A nanobody against a Xanthobacter RelE/ParE family toxin

A phenylalanine in a surface loop was the landmark of this site on a type II toxin-antitoxin system RelE/ParE family toxin from Xanthobacter. A tyrosine lay two places along, with arginines nearby. All structures and binding changes described here came from computational prediction, and none was observed in an experiment.

Target sequence: MSFRLRATARRNIETIDAYLRAESPAAAVRTASRFLSTFERLSLFPYSGEPSSRPGVRVTAVPGTRYIVTYRVLPTRDVEVIAVIHSAQNRKT

Starting nanobody: QVQLVESGGGLVQAGGSLRLSCAASGFTLSIVHAYWYRQAPGKEREWVAAISKSGSITEYADSVKGRFTISRDNAKNTVYLQMNSLKPEDTAVYYCYVRLGSDYWGQGTQVTVSA

Structure prediction before any mutation:
Amino acid sequence: MSFRLRATARRNIETIDAYLRAESPAAAVRTASRFLSTFERLSLFPYSGEPSSRPGVRVTAVPGTRYIVTYRVLPTRDVEVIAVIHSAQNRKT
Amino acid sequence: QVQLVESGGGLVQAGGSLRLSCAASGFTLSIVHAYWYRQAPGKEREWVAAISKSGSITEYADSVKGRFTISRDNAKNTVYLQMNSLKPEDTAVYYCYVRLGSDYWGQGTQVTVSA
């Protein structure tokens, strides 16, 4: 089993990384490491995130950050990471 | 028919220990990863621990790392959660979960940790 990033998730990560490198290169490195660790956990245990209101879409927090991951489990049992967003952006309007 | 039945919950003092069991029937547990979840009153259900099909790989939520141990005995078709150094914050209904084409949840077992 493995993970892959949807184009939106990859762009989310690139934007976050650019922002953090401008603020603190050390914070950028720590956050990237925490994203990768979270994706690796999901690849081993796809059902370790919680169901969301959107059918087939699951969510999990990235420990030590203010980010959450949305993802789905593909028919192949691989994980597709849909988005990486700030926890404040998970609110509905 | 697929069933998961949790047991081993109860009332325990803070600092104490409990061992939960999840007995599976209607399928062979060794063909799936197994998961423990919990739900405290007024809170969303949260993931606690996971164990691979063979038992060789485990993962834990940060809040329980070092205190809880997930294990399985595939010969007994059972998954366990050993809970040590219990805190009042661990008070919840604990659920066993597997994905076997569909989602299967146990009915849960209550764990209450008193101060």
């Amino acid at each position: 089993m493995s993970f892959r990033l949807r184009a939106t998730a990859r762009r989310n990560i690139e934007t976050i990384d650019a922002y953090l490198r401008a603020e603190s290169p050390a914070a950028a490195v720590r956050t990237a490491s925490r994203f990768l660790s979270t994706f690796e956990r999901l690849s081993l245990f796809p059902y370790s995130g919680e169901p969301s209101s959107r059918p087939g879409v699951r969510v999990t927090a990235v420990p030590g950050t203010r980010y959450i991951v949305t993802y789905r489990v593909l028919p192949t049992r691989d994980v597709e990471v849909i988005a990486v967003i700030h926890s404040a952006q998970n609110r509905k309007t | 028919q697929v069933q998961l039945v949790e047991s081993g919950g109860g009332l325990v003092q803070a600092g104490g220990s409990l061992r939960l069991s999840c007995a599976a029937s209607g399928f062979t547990l060794s063909i799936v990863h197994a998961y423990w979840y919990r739900q405290a009153p007024g809170k969303e259900r949260e993931w606690v621990a996971a164990i691979s099909k063979s038992g060789s790989i485990t993962e834990y939520a940060d809040s329980v790392k070092g205190r809880f141990t997930i294990s399985r005995d595939n010969a007994k078709n059972t998954v366990y959660l050993q809970m040590n150094s219990l805190k009042p914050e661990d008070t919840a209904v604990y659920y066993c979960y597997v994905r076997l084409g569909s989602d299967y949840w146990g009915q849960g077992t209550q764990v209450t940790v008193s101060a």

Residues are numbered sequentially along each chain, with no antibody numbering scheme. At the start, the binder surrounded target Phe45 with His33 and Tyr35 of CDR1 and Ala50, Ser52, Ile57 and Glu59 of CDR2. Binder Tyr35 also met target Tyr47, as did Tyr97 and Arg99 of CDR3. Each step mutated the parent sequence, meaning the best design up to that point, and was judged against it.

The first step put glutamine in place of binder His33, which lay against target Phe45. Predicted binding moved upward, and the variant became the parent sequence. Gln33 kept that contact and added a hydrogen bond to the backbone of target Leu44, perhaps because a flexible amide could reach where the ring had not. Binder Tyr37 also settled against target Glu50, while binder Lys53 came near the like charge of target Arg77.

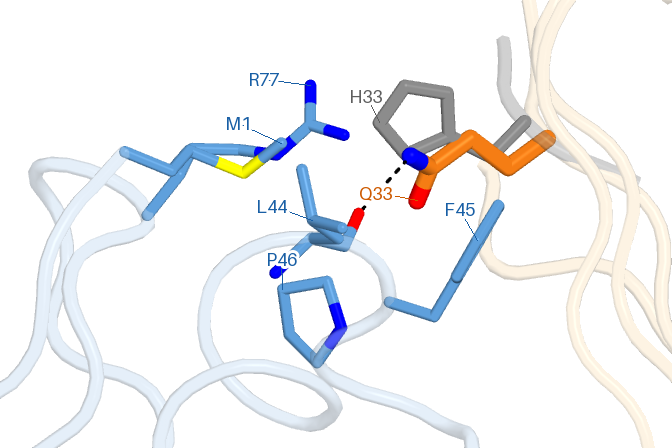
Glutamine in place of binder His33 near target Leu44, Phe45 and Arg77, with the old side chain gray, the new one orange and target residues blue. In every panel, a dashed line is a polar contact in that particular model; the description keeps to bonds found in a majority of the models.

Next came arginine in place of binder Tyr35 and phenylalanine in place of Arg99. Tyr35 had touched target Phe45, Tyr47 and Ser48 and hydrogen-bonded to the Tyr47 backbone, while Arg99 had rested on Tyr47. The predicted consequence was greatly weakened binding. No reliable pose emerged. A charged chain may have suited the space between two target rings poorly, though neither mutation was tested alone.

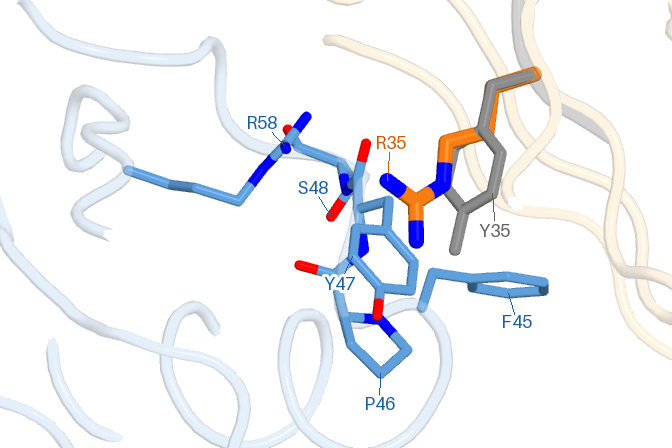
Arginine in place of binder Tyr35, overlaid on the parent pose beside target Phe45, Tyr47 and Ser48.

The third step placed proline at binder Thr28, a CDR1 residue without a steady contact, and restored histidine in place of Gln33, which touched target Phe45 and Leu44. Once these were made, the modelled interaction was badly undermined, and its geometry was uncertain. Losing the glutamine's hydrogen bond may have contributed, but the starting design had docked with histidine, so that seemed an incomplete explanation.

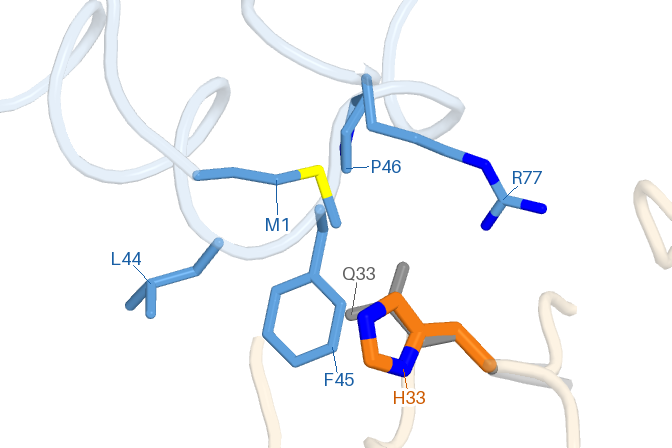
Histidine in place of binder Gln33 near target Leu44, Phe45 and Arg77.

The fourth variant had tryptophan in place of binder Tyr35, on the target loop, and valine in place of Ile51, a CDR2 residue that only grazed target Phe45. It was predicted to lower affinity sharply. The complex had no dependable arrangement. Tryptophan is bulkier and lacks tyrosine's hydroxyl, so it plausibly fitted the loop less well.

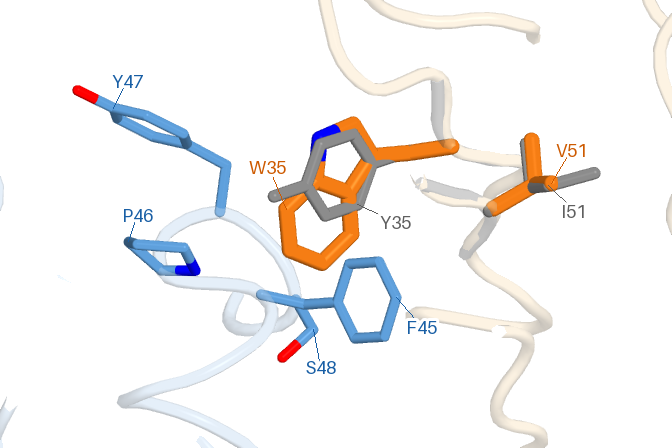
Tryptophan and valine in place of binder Tyr35 and Ile51, overlaid on the parent pose near target Phe45 and Tyr47.

The fifth step combined phenylalanine in place of binder Tyr35, arginine in place of Ile51 and tyrosine in place of Glu59. All three old residues met target Phe45, Ile51 only faintly. Computed binding went steeply downward, with no convincing pose. The mutations removed a hydroxyl and made the binder more positive at an arginine-bearing site, and either could have mattered.

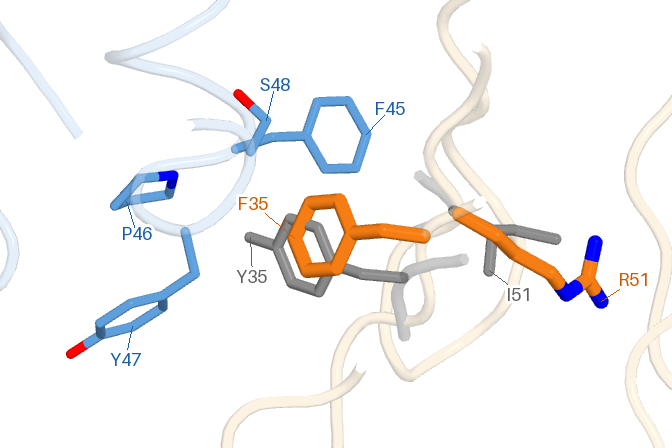
Phenylalanine and arginine in place of binder Tyr35 and Ile51 near target Phe45 and Tyr47.

Valine then went in place of both binder Tyr35 and Tyr97, two rings that lay against target Tyr47. The result was much weaker predicted binding. The nanobody could not be placed with confidence, probably because short, branched side chains supplied neither the broad surface nor the polar tip of tyrosine.

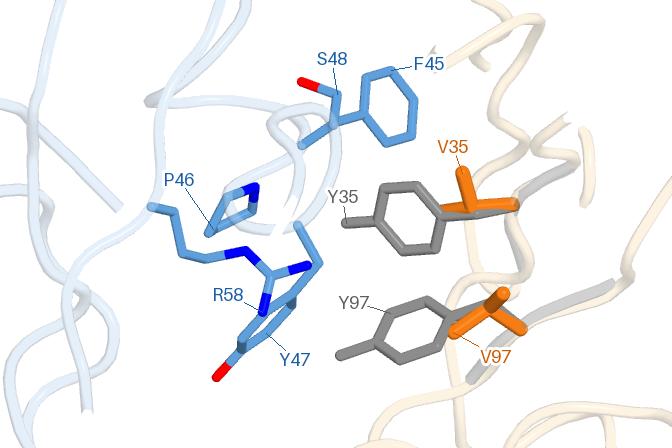
Valines in place of binder Tyr35 and Tyr97, overlaid on the parent pose near target Phe45, Tyr47 and Arg58.

The seventh step put phenylalanine in place of binder Leu29 in CDR1, asparagine in place of Gln33 and lysine in place of Arg99. Leu29 had no regular partner, Gln33 met target Leu44 and Phe45, and Arg99 met target Tyr47. With these in place, the predicted interaction was weaker. The new residues reproduced the old contacts, and binder Lys53 moved away from target Arg77, but binder Tyr35 lost its hydrogen bond to the Tyr47 backbone. That indirect loss was a possible cause.

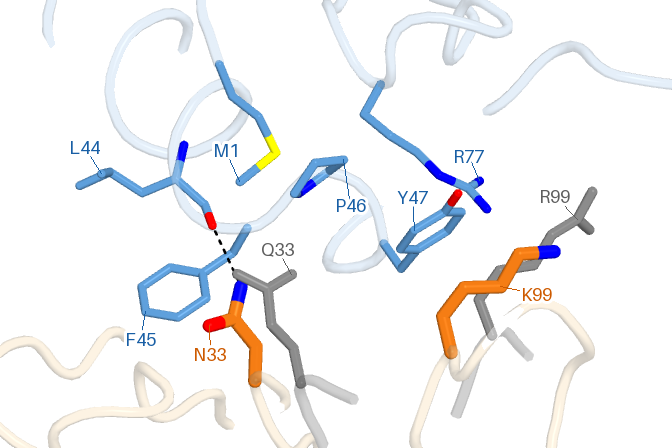
Asparagine and lysine in place of binder Gln33 and Arg99 near target Leu44, Phe45 and Tyr47.

The eighth variant carried lysine in place of binder Tyr35, glycine in place of Ser52 and tyrosine in place of Glu59, all at positions touching target Phe45. It was computed to be strongly affinity-lowering and gave no trustworthy pose. Lysine offered no ring and glycine no side chain, which may have left Phe45 poorly enclosed.

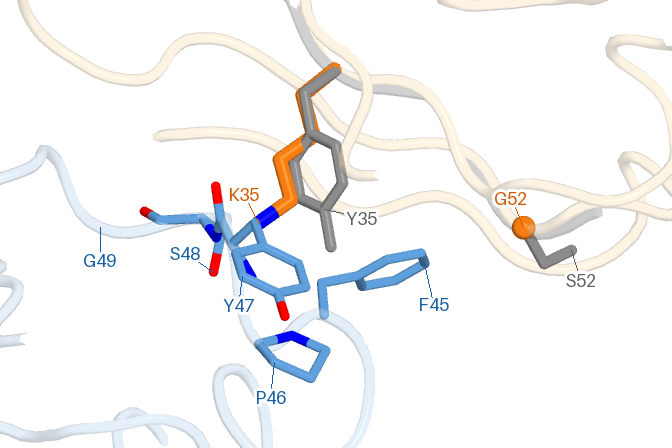
Lysine and glycine in place of binder Tyr35 and Ser52, overlaid on the parent pose near target Phe45 and Tyr47.

The ninth step used phenylalanine in place of binder Tyr35, glutamate in place of Ala50 and lysine in place of Arg99. Ala50 had sat against target Phe45, Arg99 against Tyr47, and Tyr35 against both. Predicted binding fell a long way, and the docking was unresolved. Besides the missing hydroxyl, a carboxylate crowded against Phe45 was a plausible liability.

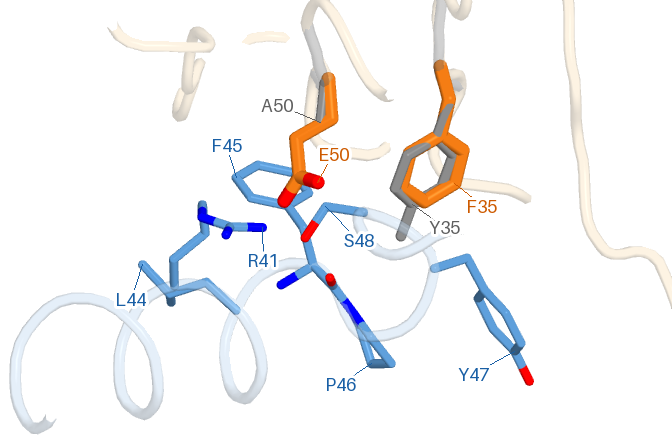
Phenylalanine and glutamate in place of binder Tyr35 and Ala50, overlaid on the parent pose near target Phe45 and Tyr47.

The tenth step was a single mutation, glutamine in place of binder Tyr97, whose ring leaned on target Tyr47. Its modelled consequence was severely weakened binding. Gln97 hardly reached Tyr47, suggesting that this parent sequence depended on the aromatic contact.

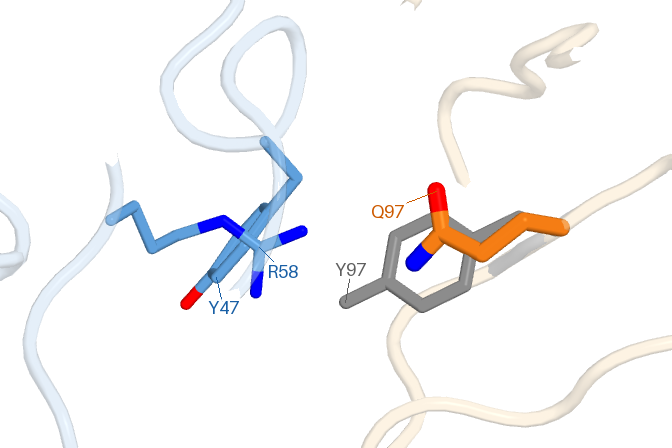
Glutamine in place of binder Tyr97 near target Tyr47 and Arg58.

The eleventh step brought tryptophan in place of binder Tyr35, methionine in place of Ile57 and tyrosine in place of Arg99. Ile57 had touched target Phe45, Arg99 had touched Tyr47, and Tyr35 had bridged the two. After these mutations the predicted interaction was heavily undermined, with no settled pose. Tryptophan at 35 was again a suspect, although its companions could not be cleared.

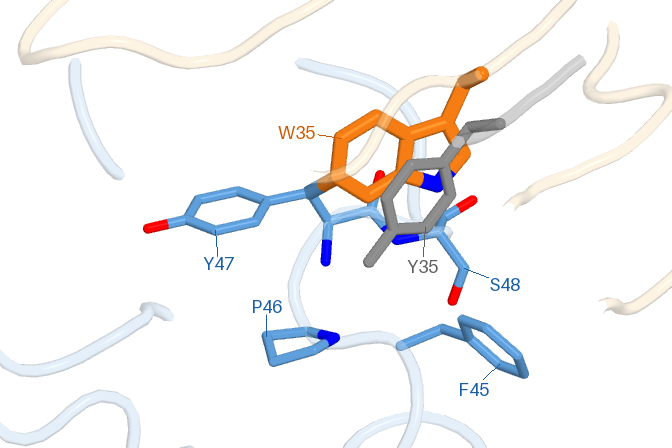
Tryptophan in place of binder Tyr35 near target Phe45, Tyr47 and Ser48.

The twelfth variant had proline in place of binder Thr28, which had no lasting contact, and glutamate in place of Gln33, which met target Phe45 and the Leu44 backbone. It was predicted to enhance affinity and became the parent sequence. Glu33 stayed on Phe45 and traded the hydrogen bond for a salt bridge with target Arg77, which binder Lys53 no longer approached. Binder Tyr97 gained a hydrogen bond to target Arg58, though binder Arg99 now lay near that same positive charge. The salt bridge was the likeliest benefit, but Pro28, still without a steady contact, might have shaped CDR1.

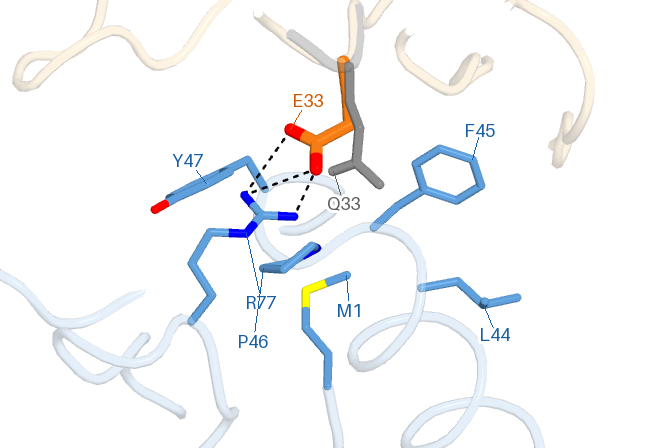
Glutamate in place of binder Gln33 near target Leu44, Phe45 and Arg77.

The thirteenth step put threonine in place of binder Glu33, isoleucine in place of Ser52 and phenylalanine in place of Tyr97. The first two had touched target Phe45, with Glu33 also pairing with Arg77, and Tyr97 had met target Tyr47 and Arg58. Computed binding turned sharply downward, and no credible pose remained. Removing the polar partners of both arginines may have been responsible, as may the added bulk at 52.

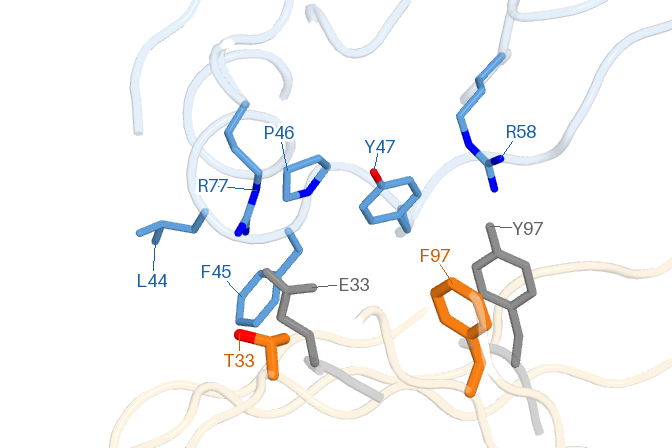
Threonine and phenylalanine in place of binder Glu33 and Tyr97 near target Phe45, Tyr47, Arg58 and Arg77.

The fourteenth step changed three neighbors of target Phe45, with phenylalanine in place of binder Tyr35, asparagine in place of Ser52 and phenylalanine in place of Ile57. Far weaker binding was the predicted consequence. With the pose in doubt, crowding in CDR2 could not be distinguished from loss of the Tyr35 hydroxyl.

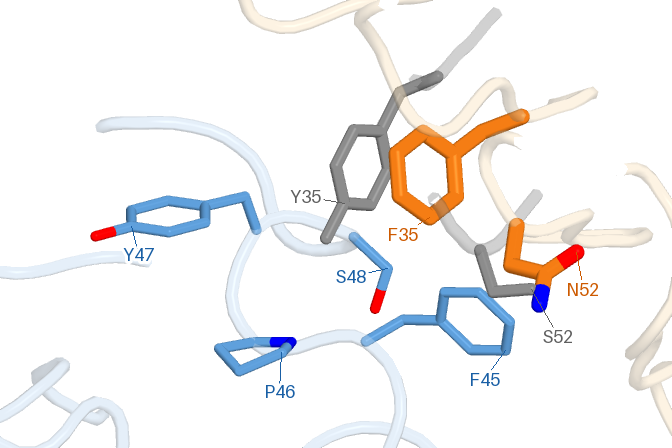
Phenylalanine and asparagine in place of binder Tyr35 and Ser52 near target Phe45 and Tyr47.

The fifteenth step set glutamine in place of binder Glu59, a contact of target Phe45, and arginine in place of Tyr97, a contact of target Tyr47 and Arg58. Once both were made, the modelled interaction suffered greatly. Gln59 additionally touched target Arg41 and Leu44, and Arg97 hydrogen-bonded to the Tyr47 backbone but lay near Arg58. Binder Tyr35 and Tyr37 both lost their bonds to the Tyr47 backbone, and Tyr37 exchanged another, to target Gly49, for one to Ser48. Repulsion and this disturbed network probably outweighed the additions.

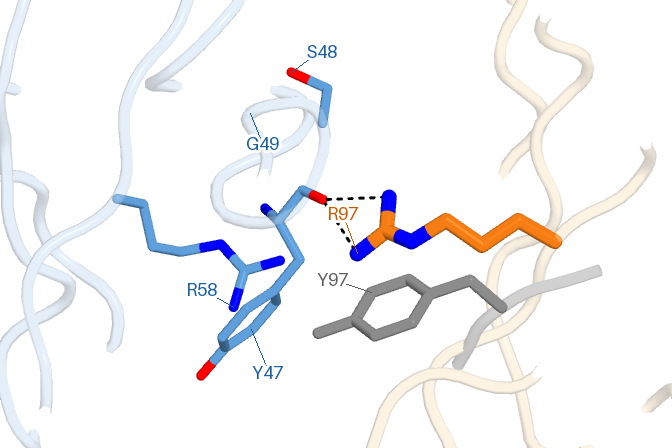
Arginine in place of binder Tyr97 near target Tyr47, Gly49 and Arg58.

The sixteenth variant had serine in place of binder Ile57, glutamine in place of Tyr97 and phenylalanine in place of Arg99. Ile57 had rested on target Phe45, and the other two had touched target Tyr47 and lain close to Arg58. The variant was computed to be affinity-enhancing and became the parent sequence. Ser57 and Gln97 only brushed their old partners, while Phe99 lay against Tyr47 and brought no charge near Arg58. Glutamine at 97 had been costly alone in an earlier parent, so Phe99 may have supplied the missing ring while relieving repulsion. No variant isolated that effect.

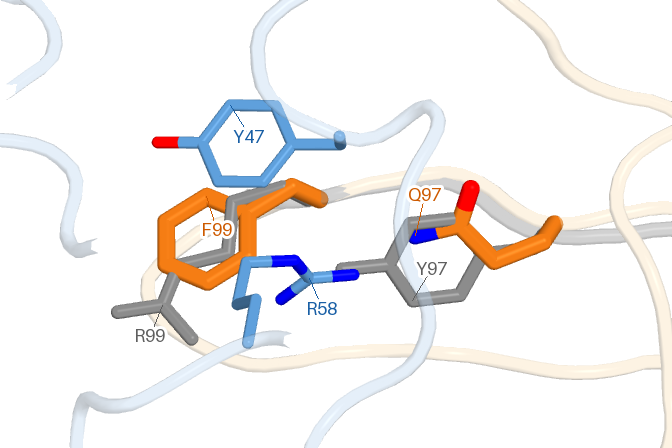
Glutamine and phenylalanine in place of binder Tyr97 and Arg99 near target Tyr47 and Arg58.

The seventeenth step made just one mutation, phenylalanine in place of binder Tyr35, which touched target Phe45, Tyr47 and Ser48 and bonded to the Tyr47 backbone. Predicted binding dropped steeply. Phe35 kept all three packing contacts but could not form the hydrogen bond. Among other shifts, binder Tyr37 swapped its bond to the Tyr47 backbone for one to Ser48, and binder Ser52 left Phe45. The hydroxyl therefore appeared to hold the loop in register, consistent with the poor showing of every variant that replaced Tyr35.

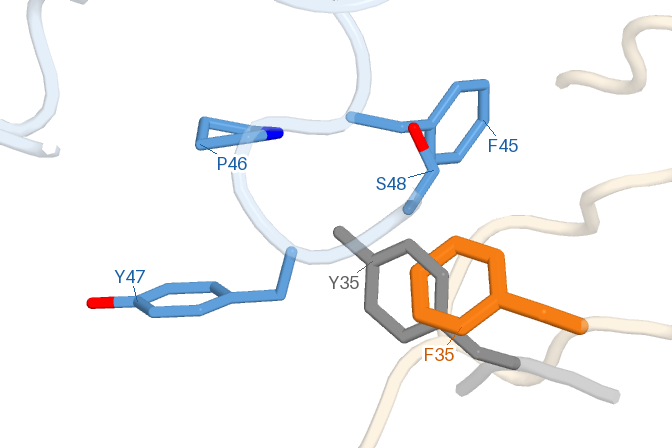
Phenylalanine in place of binder Tyr35 near target Phe45, Tyr47 and Ser48.

The best design overall came from the sixteenth step and carried Pro28, Glu33, Ser57, Gln97 and Phe99. Its interface was modelled with confidence, and its predicted binding was far better than the start's.

Final nanobody: QVQLVESGGGLVQAGGSLRLSCAASGFPLSIVEAYWYRQAPGKEREWVAAISKSGSSTEYADSVKGRFTISRDNAKNTVYLQMNSLKPEDTAVYYCQVFLGSDYWGQGTQVTVSA

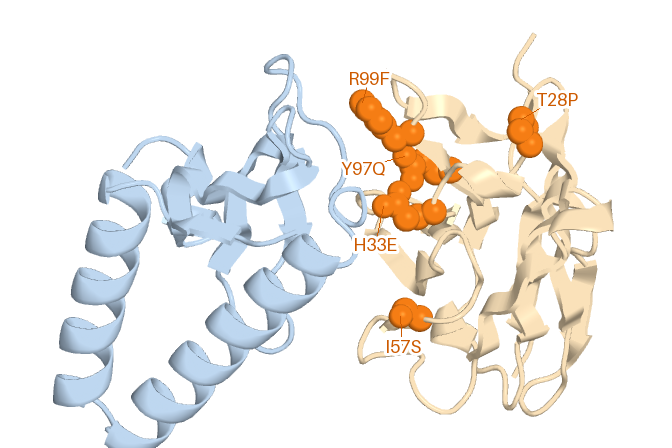
The whole final complex, with the target pale blue, the binder pale orange and side chains that differ from the start as orange spheres.

The predictions favored a binder that both covered the rings of target Phe45 and Tyr47 and hydrogen-bonded to their loop's backbone. Tyrosine at binder position 35 did both, supported by backbone bonds from framework Tyr37. Around target Phe45, the best design kept small residues at binder 50 and 52 and glutamate at 59, though these were never varied alone. Target Tyr47 appeared to want an aromatic partner in CDR3, at 97 or 99.

The favored charges were complementary, with binder Glu33 facing target Arg77, binder Asp103 facing target Arg58, and binder Arg45 facing target Glu50. Framework Trp47 covered target Arg41 and Ser48, and framework Trp105 met target Pro51, although the binder's residues at 37, 45, 47, 103 and 105 were never mutated. The predictions argued against replacing Tyr35, even with phenylalanine, against leaving both 97 and 99 without a ring, and, more tentatively, against placing positive charge beside target Arg58.